Interface mutations in a minibinder against a MazG-like protein

The target was an NTP pyrophosphohydrolase MazG-like domain-containing protein from Bacillota, possibly a single domain of it. The site ran along one helix and included the loops at both ends.

Target sequence: MKGRIKVNLQHIQELVESFTKSKGMNSDVNVRVIDLASEVGELSKEVLKGTNYGNKDFKKTEQWDSEIGDVLFSLICLANESNTSLEDCLKQVLNKYKERFASSGNMGSGK

Starting 94-residue minibinder: MSKKQRIVALKIEMDKIMLGGDIRNEQQAEEAAERIRRLIRELARALRRVGRSTTDPELIRIIRKIQRFLDDFDPEEWLRKLLERFREEERHHH

Predicted structure:
């Protein structure tokens, strides 16, 4: 019986890094931050469309998933150019949130 | 502030105003549209300045992407759509 193939953030970062190297998309952190700001702007435009400029509750547009993907791709590129482990960053943030909720006196089991 | 940092700052300010979270009436909407028009001009200039001084192909691609965003964004349609909201609220006052 084969174990399941597990996709994690480290593997995804490596895939994106290989892709960007093969396409000549590497650049410095300042350039990657410009790209991320650009992609957040594209996503923001989809929020305007999905709310009809604030007139209705949000509904996903046809391009919503693509724009989410572009933001994620751009963030991964920034992380790669800064030698940043997204998995480690996310673990730190999740632990911070768990400790906030644990401040209500809840003791974890086991250890 | 560096030329690249200025692009980021202008883009963030434009997107913040574009989402309209702080706009509560017709006068504020018109003031925000004027700010967007100015930010578009300032950002277009900043992009051209950096584009002329760089040979980085990835930066050139990103600059062109932002230029297309600016070309496609119509501040007059944005304003018109936003004003419809406030004018419809007035019509419910009978």
């Amino acid at each position: 019986m084969k174990g399941r193939i597990k996709v994690n953030l480290q593997h995804i970062q490596e895939l994106v890094e290989s892709f960007t190297k093969s396409k000549g998309m590497n650049s410095d952190v300042n350039v990657r931050v410009i790209d991320l700001a650009s992609e957040v702007g594209e996503l923001s435009k989809e929020v305007l469309k999905g709310t009809n400029y604030g007139n209705k509750d949000f509904k996903k547009t046809e391009q919503w998933d693509s724009e989410i993907g572009d933001v994620l791709f751009s963030l991964i590129c920034l992380a790669n150019e800064s030698n940043t482990s997204l998995e480690d960053c996310l673990k730190q943030v999740l632990n911070k949130y768990k400790e906030r909720f644990a401040s209500s006196g809840n003791m974890g089991s086991g250890k | 502030m560096s030329k690249k940092q200025r692009i980021v700052a202008l883009k963030i300010e434009m997107d913040k105003i574009m989402l309209g979270g702080d706009i509560r009436n017709e006068q504020q909407a018109e003031e925000a549209a004027e700010r967007i028009r100015r930010l578009i001009r300032e950002l277009a200039r900043a992009l051209r300045r950096v584009g002329r001084s760089t040979t980085d192909p990835e930066l050139i691609r990103i600059i062109r992407k932002i230029q297309r965003f600016l070309d496609d964004f119509d501040p007059e349609e944005w304003l018109r759509k936003l004003l419809e909201r406030f004018r419809e609220e007035e019509r419910h006052h009978h």

Binder helices 1 and 3 lay against target residues N30 to L48. The start of helix 3 and the preceding loop met target M25 and S27, while helix 4 reached target Y53 and N55. All structures and effects described here came from computation, and none was measured experimentally. Each candidate was made from, and compared with, the best design so far, called the current lead.

(1) D15->I + I60->L was predicted to strengthen binding. In helix 1, D15 had only grazed the target, whereas isoleucine settled against target V40 and G41, and binder M18 gained contact with target K45. A valine and a glycine offer a carboxylate little, so a hydrocarbon probably suited this patch better. Binder position 60 had no steady contact before or after, although neither mutation was tested alone. This candidate became the current lead.

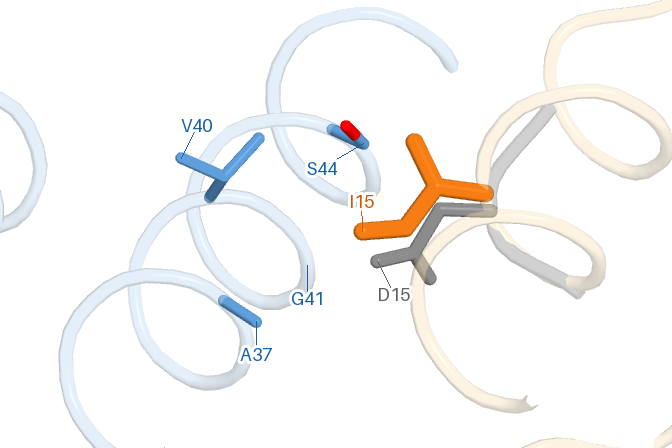
D15->I beside target A37, V40, G41 and S44, with the old side chain gray, the new one orange and target residues blue. Only one of the repeated predictions is pictured each time, with dashes for its possible hydrogen bonds; the discussion ignores those that don't recur across predictions.

(2) K11->L + I62->N was predicted to weaken binding greatly. Binder L11 kept the lysine's contact with target A37. In helix 3, I62 had rested on target I34 and D35; asparagine kept D35 and hydrogen-bonded to the target V31 backbone, but left I34. The polar bond may have been a poor substitute for nonpolar bulk.

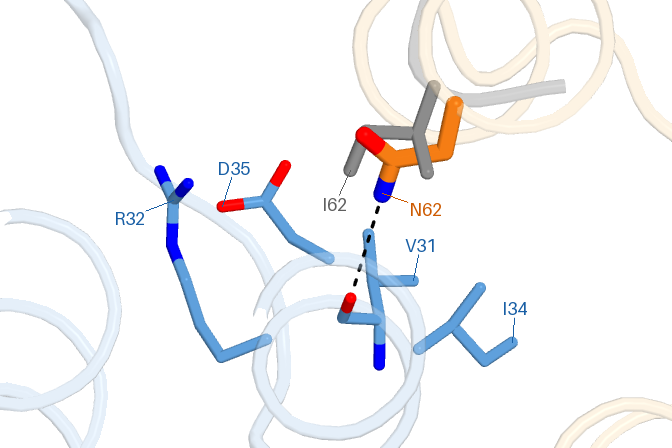
I62->N with target V31, R32, I34 and D35.

(3) L19->N + D56->H was predicted to be very harmful. Binder L19 had covered target S44 and V47, which the polar asparagine hardly reached. In the binder loop, histidine stayed against target S27 but lacked the aspartate's hydrogen bond. Either loss could have mattered, as could that of the salt bridge from binder K4 to target D28.

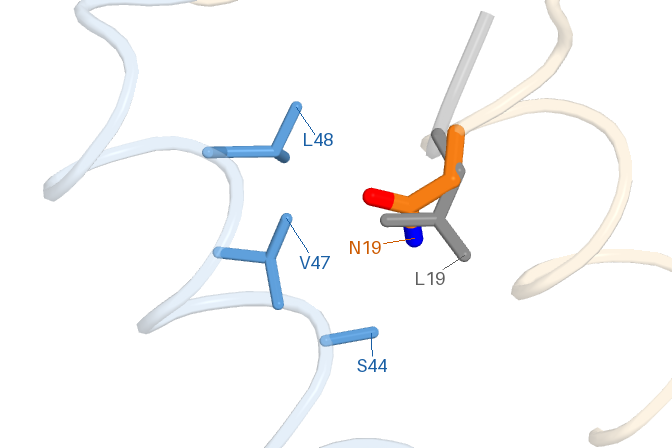
L19->N with target S44, V47 and L48.

(4) I15->V + R61->F was predicted to diminish binding. Valine, one carbon smaller, gave up the close fit against target V40 and G41, suggesting that reach mattered there. Phenylalanine removed a positive charge near target R32 but found no steady contact of its own.

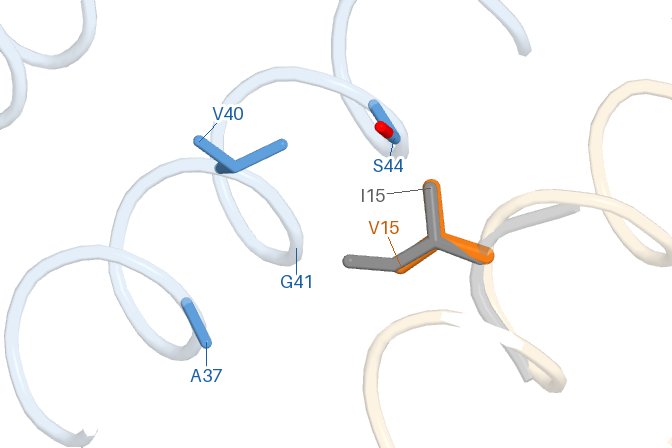
I15->V with target A37, V40, G41 and S44.

(5) For E58->M + K81->G, binding was predicted to weaken sharply. Binder E58 had lain against target M25 and S27 and formed a salt bridge with R32. Neutral methionine only skimmed this region, and binder D56 lost its hydrogen bond to target S27. In helix 4, glycine exchanged the lysine's contact with target Y53 for a backbone hydrogen bond to N55.

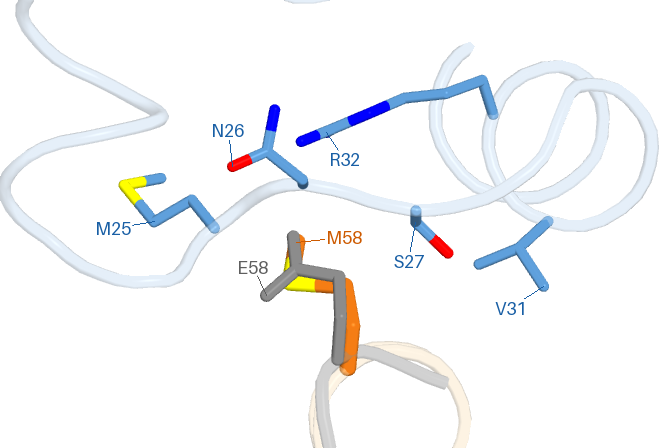
E58->M with target M25, N26, S27, V31 and R32.

(6) I15->Q + K65->L was predicted to diminish binding severely. Glutamine touched target G41 and hydrogen-bonded to its backbone, but lost V40. Leucine could not replace the salt bridges from binder K65 to target D35 and E39. The pair put a polar group at a nonpolar patch and a hydrocarbon near an acidic one, and both may have been costly.

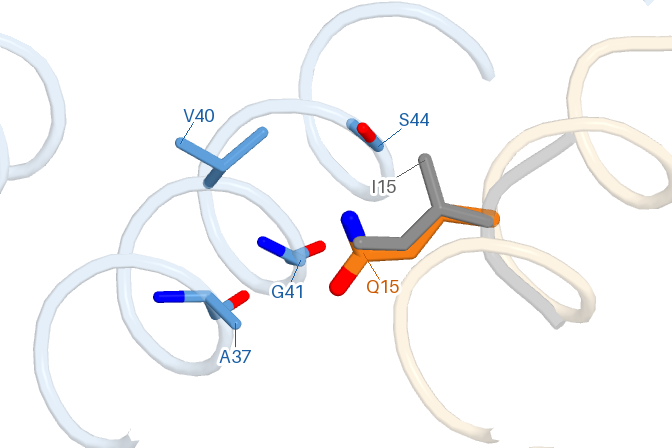
I15->Q with target A37, V40, G41 and S44.

(7) K4->Y + K11->Q was predicted to boost binding. Tyrosine gave up a salt bridge to target D28 but lay against N30 as well as I34. Glutamine retained target A37 and added a hydrogen bond to the I34 backbone. Binder I7 now met target I34, which binder I62 left, and binder L19 reached target L48. Helix 1 seemed better seated, though neither mutation could be credited alone. This candidate became the current lead.

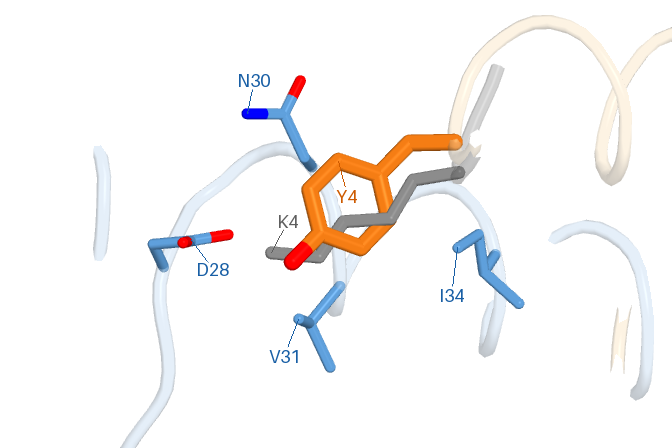
K4->Y with target D28, N30, V31 and I34.

(8) Q11->Y + K65->H was predicted to be harmful. Tyrosine spread over target A37 and S38 but lacked the hydrogen bond to the I34 backbone. Histidine hydrogen-bonded to target E42 in place of the salt bridges to D35 and E39. Being shorter and mostly neutral, it probably matched these acids less well than lysine.

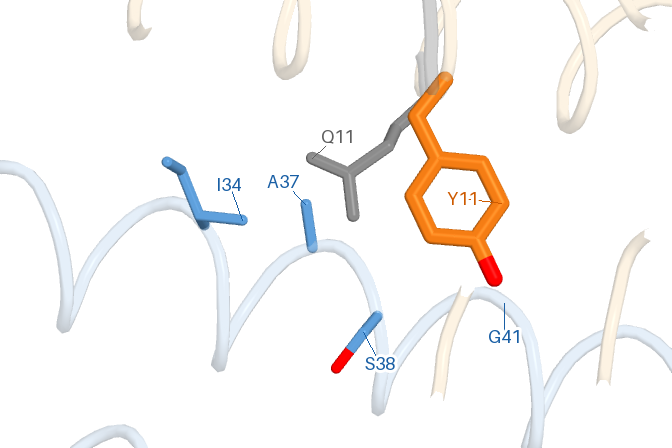
Q11->Y with target I34, A37, S38 and G41.

(9) Y4->D + K16->A was predicted to be harmless, with no clear gain. Aspartate touched target N30 and I34 as tyrosine had, suggesting that the ring was dispensable. Binder position 16 had no steady contact in either form. The current lead was kept.

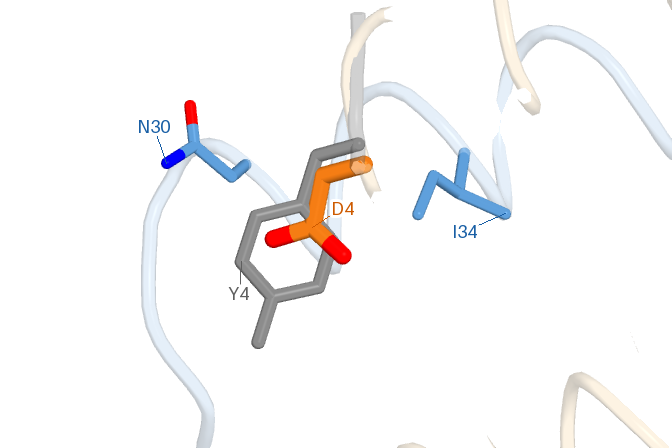
Y4->D with target N30 and I34.

(10) With I66->Q + F69->L, binding was predicted to diminish greatly. Binder I66 had sat against target S38, which glutamine scarcely met. The ring of binder F69 had spanned target G41, E42 and K45, while leucine reached only E42. A broad ring may be well suited to the flat surface that a glycine leaves on a helix.

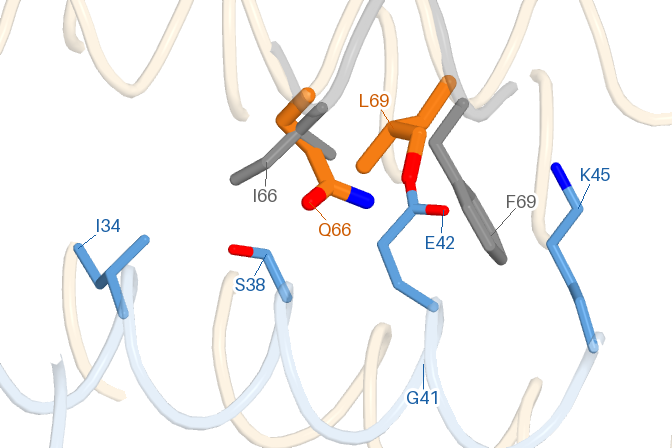
I66->Q + F69->L with target I34, S38, G41, E42 and K45.

(11) L19->S + E58->W was predicted to weaken binding. Leucine had covered target S44, V47 and L48, but the small, polar serine merely brushed L48. Tryptophan kept target M25 and hydrogen-bonded to the G24 backbone. However, the salt bridge to target R32 disappeared, along with the bond from binder D56 to target S27.

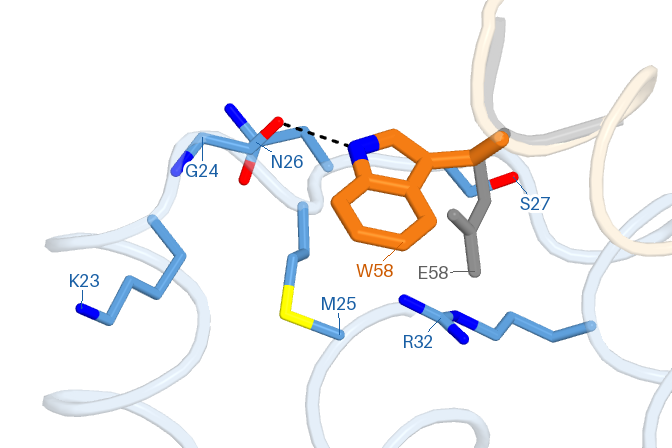
E58->W with target G24, M25, S27 and R32.

(12) Y4->W + W78->F was predicted to leave binding about unchanged. Binder W4 added target V31 to its contacts, and binder F78 kept target Y53 while adding L48. Binder V8, meanwhile, lost target V33. Both positions apparently tolerated a different ring, and the current lead was retained.

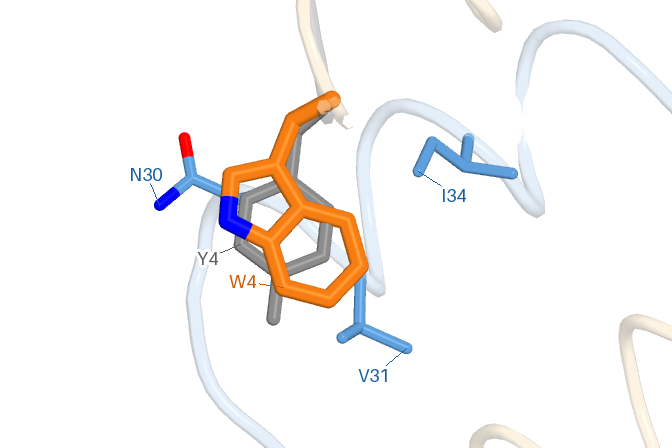
Y4->W with target N30, V31 and I34.

(13) Y4->R + I62->A was predicted to be highly harmful. Arginine formed a salt bridge with target D28 but left N30, and alanine still touched target D35. Elsewhere, binder I7 and Q11 lost their interactions with target I34, and binder D56 came near the like-charged target D28. Removing bulk at position 62 may have unsettled this region, but the arginine could also have contributed.

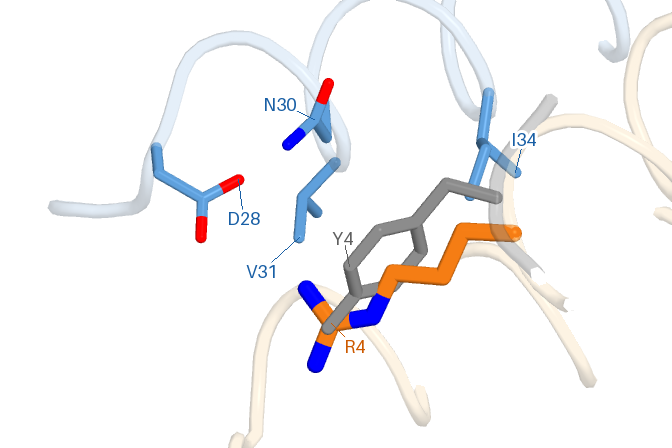
Y4->R with target D28, N30, V31 and I34.

(14) For I7->L + L59->I, binding was predicted to weaken. Both residues kept their partners, target I34 and V31 respectively, so their own contacts did not explain the result. Binder D56 and E58 both lost their hold on target S27, perhaps because altered branching shifted the start of helix 3.

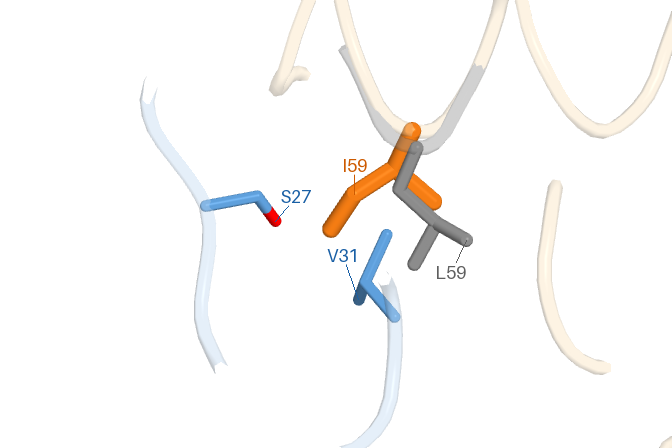
L59->I with target S27 and V31.

(15) D56->S + I62->K was predicted to diminish binding sharply. Serine lost the hydrogen bond to target S27, and binder E58 came away from target M25 and S27. The new lysine paired with target D35 but sat near the positive R32, while binder K65 lost its own bridge to D35. The added charge thus seemed to displace an existing pairing and introduce repulsion.

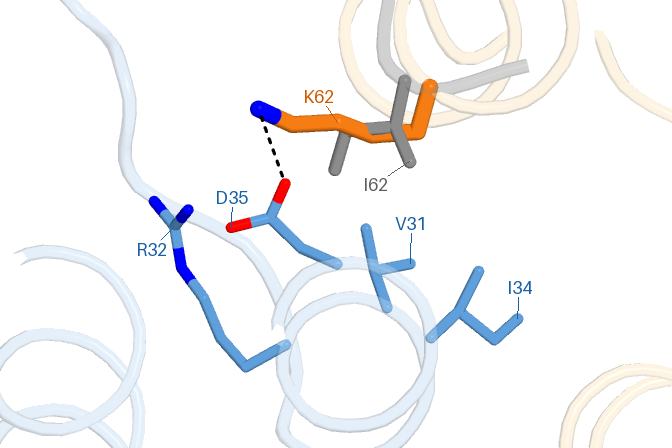
I62->K with target V31, R32, I34 and D35.

(16) L19->S + E58->Y was predicted to be harmful. Serine kept none of the leucine's contacts with target S44, V47 and L48. Tyrosine lay along target M25, S27 and R32, offering the arginine a hydrogen bond instead of a salt bridge. Binder D56 again lost its bond to target S27.

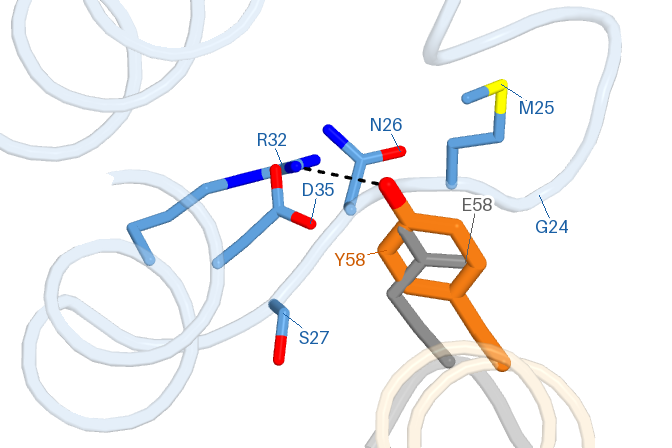
E58->Y with target M25, S27, R32 and D35.

(17) E58->M + I62->L was predicted to weaken binding. Methionine forfeited the salt bridge to target R32, and the bond from binder D56 to target S27 also vanished. Leucine touched both target I34 and D35. The penalty was smaller than in candidates with asparagine, alanine or lysine at position 62, consistent with a preference for nonpolar bulk, although the accompanying mutations differed.

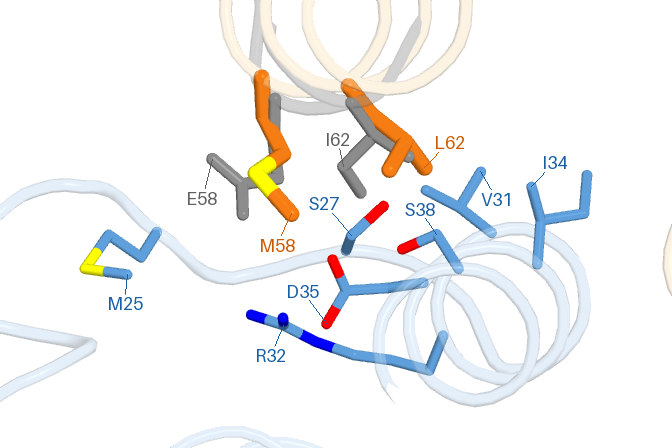
E58->M + I62->L with target M25, S27, R32, I34 and D35.

The best design overall was candidate 7, carrying K4->Y + K11->Q + D15->I + I60->L. It was predicted to bind more strongly than the starting design, and its interface was modelled with confidence.

Final sequence: MSKYQRIVALQIEMIKIMLGGDIRNEQQAEEAAERIRRLIRELARALRRVGRSTTDPELLRIIRKIQRFLDDFDPEEWLRKLLERFREEERHHH

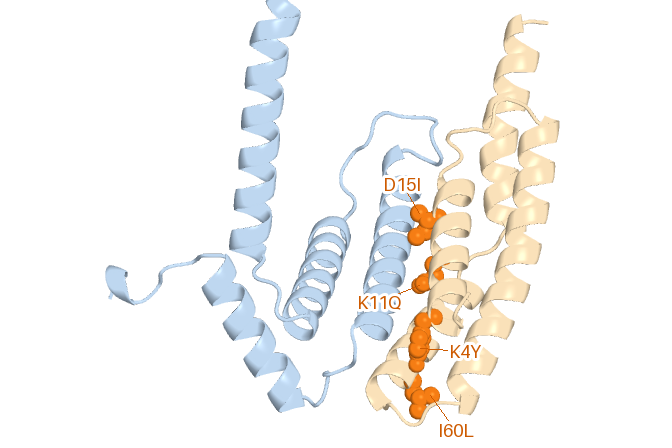
The final complex, with the target pale blue, the binder pale orange and side chains that differ from the start as orange spheres.

Because mutations came in pairs, the preferences at individual positions remained inferences. Along binder helix 1, the predictions favored isoleucine at 15 against target V40 and G41, leucine at 19 against target S44, V47 and L48, and glutamine at 11 bonding to the target I34 backbone. Along helix 3, they favored substantial nonpolar side chains: binder L59 at target V31, I62 at D35, I66 at S38, and the F69 ring over G41, E42 and K45. They also favored matched polar partners, namely binder D56 for target S27, E58 for R32, and K65 for D35 and E39.

Binder position 4 accepted tyrosine, tryptophan or aspartate, and position 78 accepted either tryptophan or phenylalanine against target Y53, which binder K81 also covered. The predictions argued against small or polar residues at binder positions 15, 19 and 62, against trimming the side chains at 69 and 81, and against removing the charges at 56, 58 and 65, even when the replacement offered a new hydrogen bond.